Target, the FAD assembly factor SdhE from Arthrobacter (possibly one domain of it): MEASHLDKQRKLTWLAIRTADLNLQDVWVRYFSLAGSVDEYELDAYLHGLIVLPPLECDLIAEAVNELIDEIPPLPRAPYRADLST

Starting binder, a nanobody (VHH) of 117 residues: QLQLVESGGGLVQAGGSLRLSCTASGSTDAMGWFRQGPGKEREFVAYISRSFGGPYYADSVKGRFTISRDNAKNTLYLQMNSLKSEDTAVYYCAASYIEGVWLYDVWGKGTRVTVSS

The two are predicted to dock like this:
Amino acid sequence: MEASHLDKQRKLTWLAIRTADLNLQDVWVRYFSLAGSVDEYELDAYLHGLIVLPPLECDLIAEAVNELIDEIPPLPRAPYRADLST
Amino acid sequence: QLQLVESGGGLVQAGGSLRLSCTASGSTDAMGWFRQGPGKEREFVAYISRSFGGPYYADSVKGRFTISRDNAKNTLYLQMNSLKSEDTAVYYCAASYIEGVWLYDVWGKGTRVTVSS
């Protein structure tokens, strides 16, 4: 695996966490539940680009993030006038 | 690009102390110290982050090394006490910073620490 793919995955994962306003501790807890083997500081250091993790651990972190994103409730939608008839 | 400049490395006798400094050219998010000994892979030494509690230390340095950070000066410190020959390494400062929407990492050139017996 090339270093540029690893760094791209890291940057995009961090962006997903930031954009979805996820709590990093919640990400780690979810990652641990998926049989992840790195501790909280290693996950934090990875996302900050300061350590490299095995590709399988990086994918488990991504899975944890995506599961949390999928659990975010949808925003309310605006109704059309027709939705309010009768 | 943000830059990091390490200082404070040198030759010291076993049991002695040394203080490393790392000055960032701008604001940083997380910072840490890493080292690479002769013939070894680079290894984690100490880390401090805004996101988690801390500081965090490698087991090999706990109780001997203290990391601290002065955010006003953009400076990270590593106080190294009770130095051992196995602490001989090039010590690298590393940091993360936000630019636009991305979180980038940056590394210093390193400062050499030699512990003589």

The site on SdhE was mostly helical. One part included Arg10, Lys11, Trp14 and Leu15, and the other ran from Glu40 through Asp44 and His48 into a loop at Gly49 to Ile51, with Leu24 nearby. Residues are numbered sequentially along each chain, without an antibody scheme. All structures and binding effects described here were computed rather than measured. Each step was made on the best design so far, called the working design, and compared with it.

## Step 1: S51T

The binder's Ser51, which only grazed the target's Leu24, Asp44 and His48, became threonine. The variant's affinity was estimated to be lower than that of the working design, so serine stayed. Thr51 pressed against Leu24 and Asp44, while the binder's Ser96 lost its hydrogen bond to His48. The added methyl group may have crowded this polar patch.

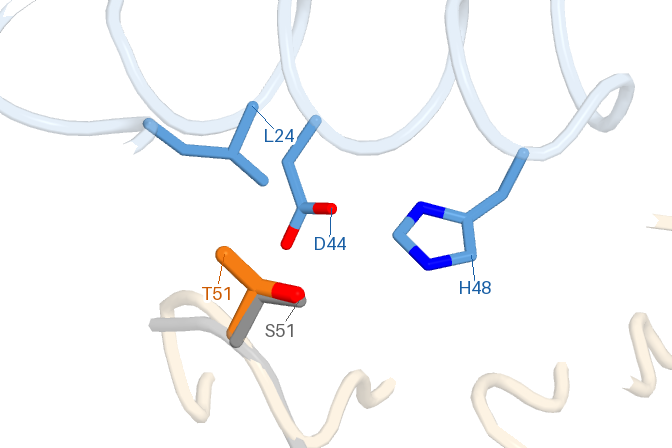
S51T beside target Leu24, Asp44 and His48, with the old side chain in gray, the new one in orange and target residues in blue. Dashes in these pictures mark polar contacts in a single prediction; the description keeps to bonds found in a majority of the models.

## Step 2: D105S

The binder's Asp105 lay against target Gly49 and formed a salt bridge with Arg10, close to the like charge of Asp7. With serine there, predicted binding was stronger, and D105S entered the working design. Ser105 kept the Gly49 contact and hydrogen-bonded to that residue's backbone. This bond and relief from repulsion probably outweighed losing both the salt bridge and the contact between binder Val101 and target Leu15.

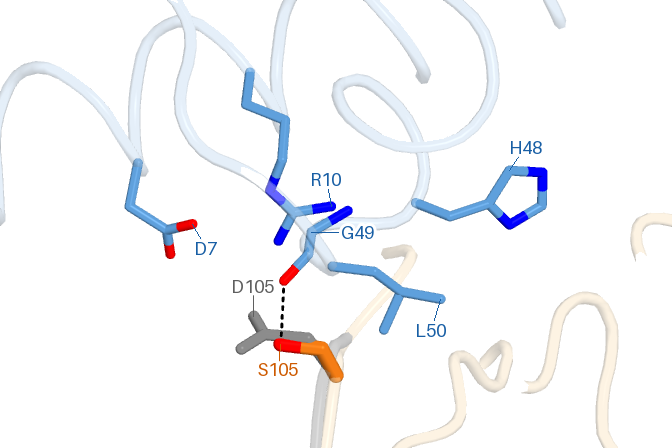
D105S with target Asp7, Arg10, His48, Gly49 and Leu50.

## Step 3: D29Y and Y56F

Two binder residues changed together: Asp29, which rested on target His48, and Tyr56, which rested on target Tyr41. The computed effect on binding was a large reduction, and neither mutation was kept. The variant could not be placed reliably on the target, and this step alone could not separate the two mutations.

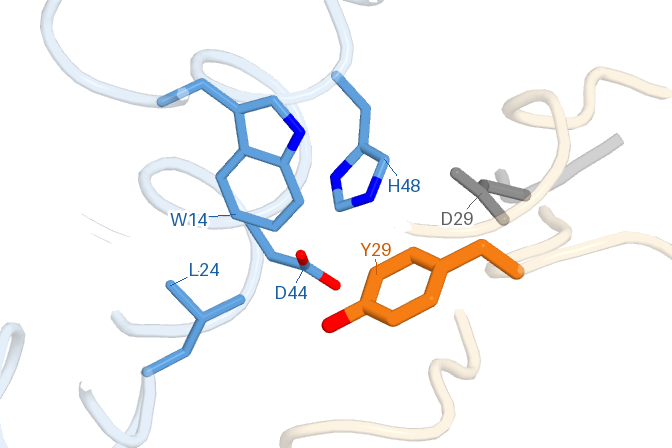
D29Y with target Trp14, Leu24, Asp44 and His48.

## Step 4: D29Y

The binder's Asp29, next to target His48, was changed to tyrosine on its own. In simulations of the complex, this variant bound far less favorably than the working design and was set aside. Again no trustworthy binding geometry emerged. D29Y was thus sufficient for a large loss, perhaps because a rigid ring did not fit here, while the effect of Y56F remained unknown.

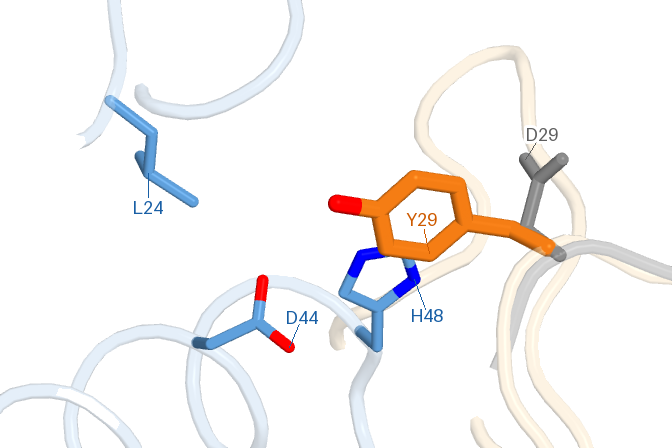
D29Y, overlaid on the earlier design's pose, with target Leu24, Asp44 and His48.

## Step 5: D29Q

The same aspartate, in contact with target His48, became glutamine. D29Q left the binder's modelled hold on the target tighter and was carried forward. Gln29 only brushed His48, so new contacts did not explain the gain. A longer, flexible polar side chain may simply have been easier to accommodate.

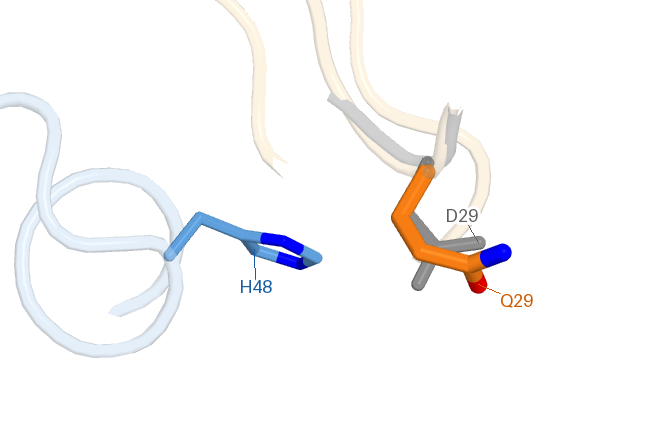
D29Q beside target His48.

## Step 6: Q29E and F52L

The binder's Gln29, at the fringe of target His48, became glutamate, and its Phe52, against target Leu24, Gln25, Glu40 and Asp44, became leucine. This variant was expected to bind more avidly than the working design, and both mutations were adopted. Glu29 still scarcely reached His48, while Leu52 traded the Gln25 contact for one with Tyr41. Leucine may have fitted the helical surface better, but neither mutation could be credited separately.

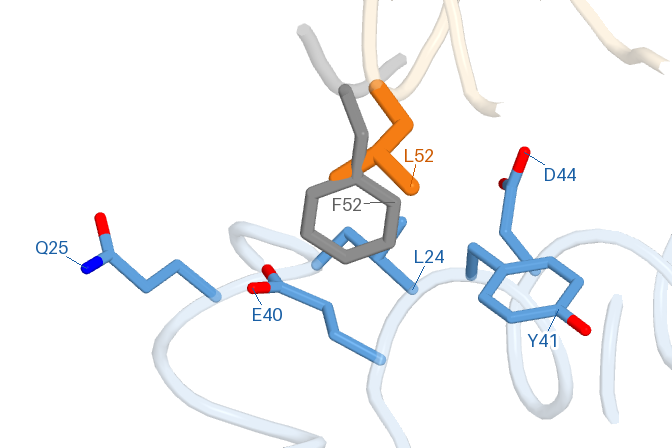
F52L with target Leu24, Gln25, Glu40, Tyr41 and Asp44.

## Step 7: Y104W

Tryptophan replaced the binder's Tyr104, which lay against target Lys11. Estimated affinity fell far below that of the working design, and tyrosine was retained. The model of the complex was too uncertain to show new contacts. One possibility is that the larger double ring lacked room.

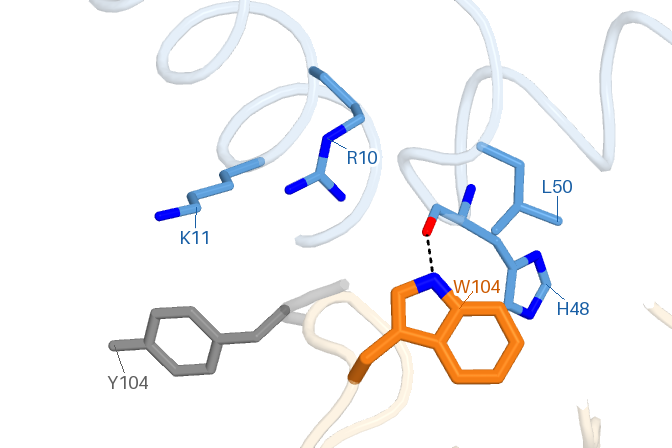
Y104W with target Arg10, Lys11, His48 and Leu50.

## Step 8: L103V

The binder's Leu103 touched target Trp14 and His48 and made a backbone hydrogen bond to Arg10. With valine in its place, predicted binding was weaker, and the mutation was dropped. Val103 preserved the hydrogen bond and the Trp14 contact but no longer met His48. It was probably too short to span both rings.

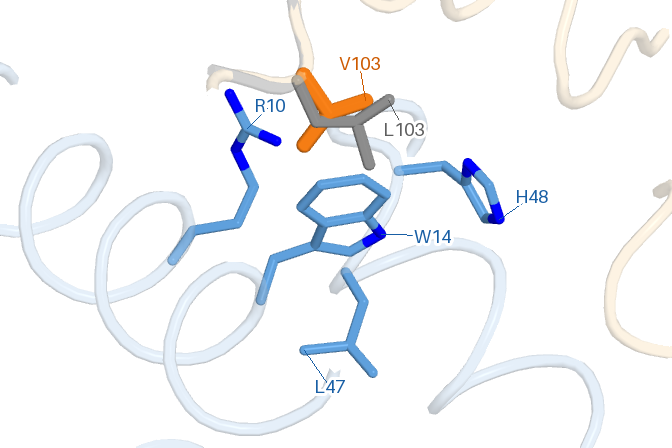
L103V with target Arg10, Trp14, Leu47 and His48.

## Step 9: L103Y

The same leucine, against target Trp14 and His48, became tyrosine. The modelled effect was a large reduction in binding, so leucine stayed. Tyr103 kept the old contacts, added a hydrogen bond to Trp14 and reached target Arg18, which also gained a backbone hydrogen bond from binder Val101. However, binder Leu52 lost touch with target Leu24, and binder Ile98 with Trp14. The ring seemingly disturbed nonpolar packing worth more than the new bonds.

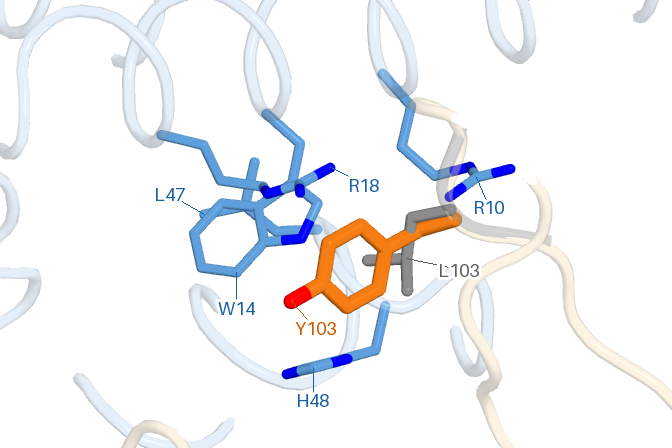
L103Y with target Arg10, Trp14, Arg18, Leu47 and His48.

## Step 10: Y47N and I98W

The binder's Tyr47 hydrogen-bonded to target Asp44 and covered Asp44, Ala45 and Leu50, while its Ile98 leaned on target Trp14. In simulations, the variant with Y47N and I98W bound far less favorably than the working design, and both mutations were discarded. No dependable arrangement of the complex was found. Losing the tyrosine ring, adding bulk beside Trp14, or both could have been responsible.

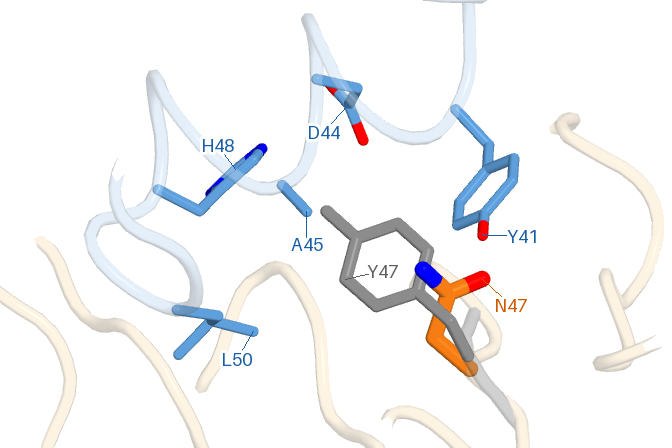
Y47N, overlaid on the earlier design's pose, with target Tyr41, Asp44, Ala45, His48 and Leu50.

## Step 11: L52F and L103I

The binder's Leu52, against target Leu24, Glu40, Tyr41 and Asp44, returned to phenylalanine, and its Leu103, against target Trp14 and His48, became isoleucine. The pair left the predicted hold looser and was not kept. Ile103 retained leucine's contacts, but Phe52 missed Tyr41. Elsewhere in the binder, Glu29 settled against His48, and Ser51 lost the hydrogen bonds it had by then formed with Asp44 and His48. Those losses may explain the result, though neither mutation was isolated.

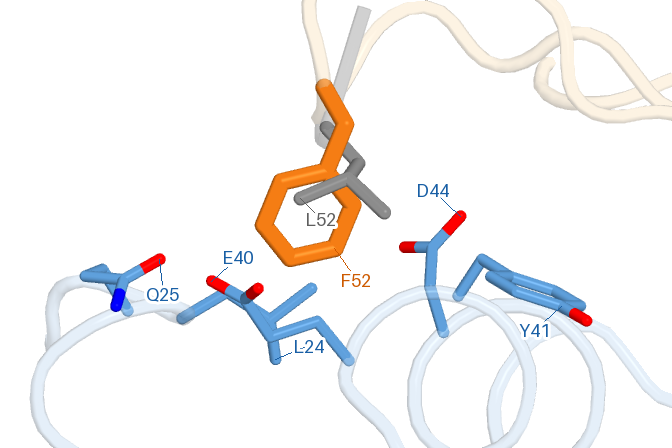
L52F with target Leu24, Gln25, Glu40, Tyr41 and Asp44.

## Step 12: L52R

Arginine replaced the binder's Leu52, whose target neighbors were Leu24, Tyr41 and the acidic Glu40 and Asp44. The variant was expected to bind less avidly than the working design, which remained unchanged. Arg52 formed a salt bridge with Glu40 but gave up Tyr41. Charged groups pay a price for shedding water, and the bridge probably did not cover that cost and the lost packing.

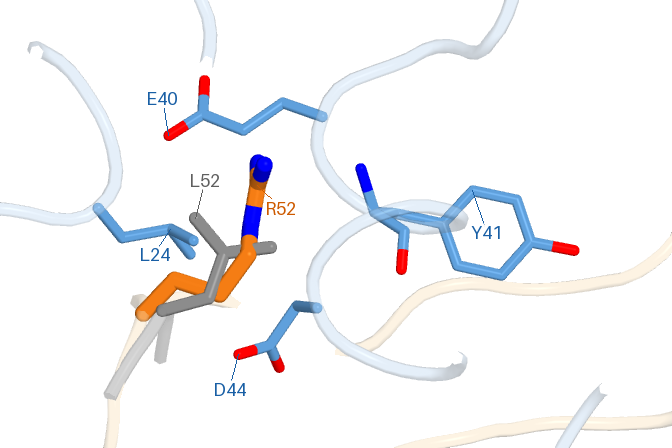
L52R with target Leu24, Glu40, Tyr41 and Asp44.

## Step 13: L52I

The binder's Leu52, on the same patch around target Tyr41, became its isomer isoleucine. Affinity was estimated to be close to that of the working design, and leucine was retained. Ile52 touched the same target residues, suggesting that size and nonpolar character mattered more here than where the side chain branched.

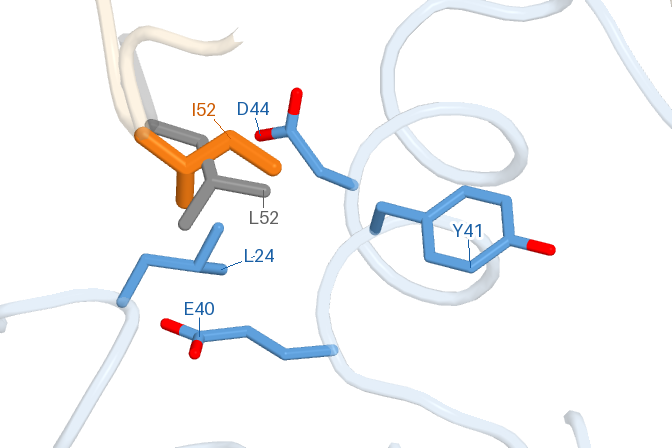
L52I with target Leu24, Glu40, Tyr41 and Asp44.

## Step 14: Y47L

Leucine replaced the binder's Tyr47, which hydrogen-bonded to target Asp44 and lay across Asp44, Ala45 and Leu50. Predicted binding was weaker than for the working design, so tyrosine stayed. Leu47 touched only Ala45. The position likely needed the ring's reach, its hydroxyl group, or both.

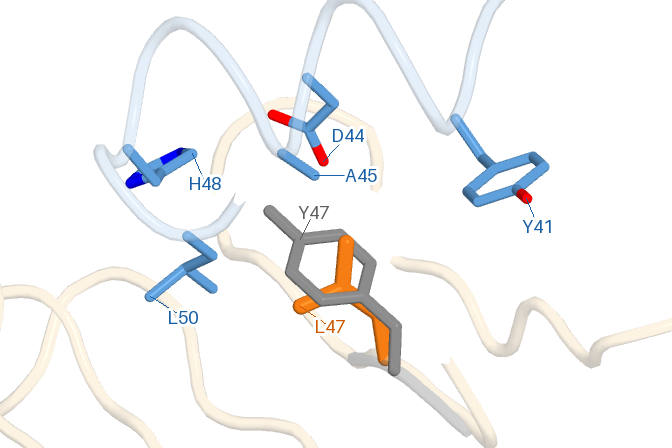
Y47L with target Tyr41, Asp44, Ala45, His48 and Leu50.

## Step 15: L103F

The binder's Leu103, spanning target Trp14 and His48, became phenylalanine. The computed effect on binding was a reduction, and the mutation was left out. Phe103 maintained the old contacts and added target Arg18, but binder Ile98 lost contact with Trp14. Tyrosine had done this too, suggesting that a ring at 103 displaced neighboring packing.

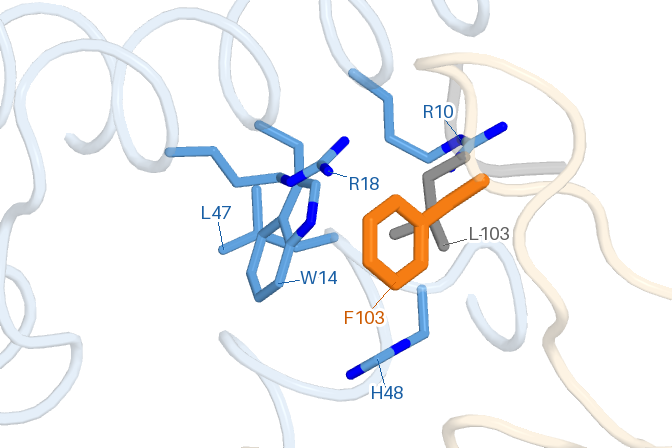
L103F with target Arg10, Trp14, Arg18, Leu47 and His48.

## Step 16: Y104T

The binder's Tyr104, resting on target Lys11, became threonine. Y104T left the modelled hold about as it was, and the working design kept tyrosine. Thr104 made no consistent contact with the target. The Lys11 contact therefore seemed to contribute little, and the loss with tryptophan more likely reflected excess bulk.

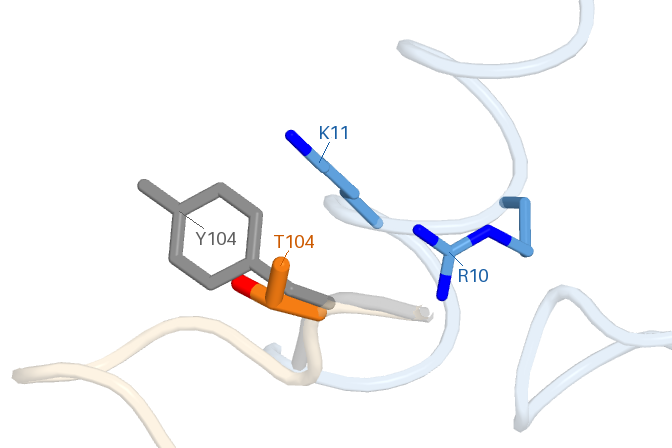
Y104T with target Arg10 and Lys11.

## The resulting design

The best design carried D29E, F52L and D105S relative to the start. It was predicted to bind far better than the starting nanobody, and its interface was modelled with confidence.

Final sequence: QLQLVESGGGLVQAGGSLRLSCTASGSTEAMGWFRQGPGKEREFVAYISRSLGGPYYADSVKGRFTISRDNAKNTLYLQMNSLKSEDTAVYYCAASYIEGVWLYSVWGKGTRVTVSS

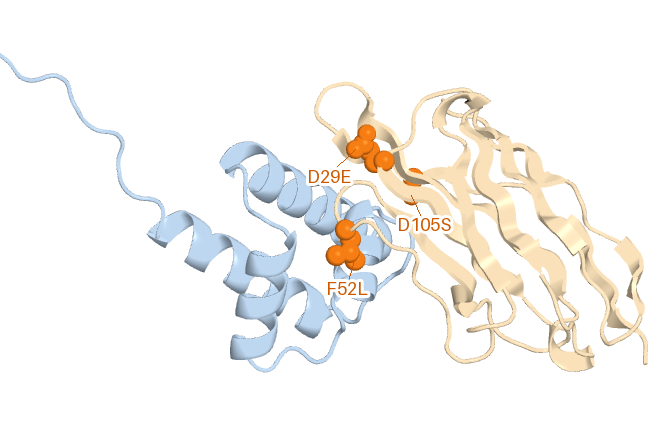
The whole final complex, with the target in pale blue, the binder in pale orange and side chains that differ from the start as orange spheres.

## What the target wanted from a binder

The predictions favored a polar network around target Asp44 and His48, supplied by the binder's Tyr47, Ser49, Ser51 and Ser96. Tyrosine did better than leucine at 47, and serine better than threonine at 51. Around this network, binder Ile98 met target Trp14, binder Trp102 covered Lys11, Leu12 and Leu15, and binder Phe34 and Trp107 met Leu50, although none of these was tested alone.

Medium-sized aliphatic side chains were favored at two binder positions: leucine or isoleucine at 52, reaching target Tyr41, and leucine at 103, spanning Trp14 and His48. At 105, a neutral serine bonded to the target's Gly49 backbone was preferred to aspartate. Position 29 suited a flexible polar residue, glutamine or (tested only with Leu52) glutamate, while 104 accepted tyrosine or threonine.

The predictions argued against tyrosine at 29, arginine at 52, valine or an aromatic ring at 103, and tryptophan at 104. An added hydrogen bond or salt bridge did not improve computed binding when it came at the expense of packing around the binder's Leu52.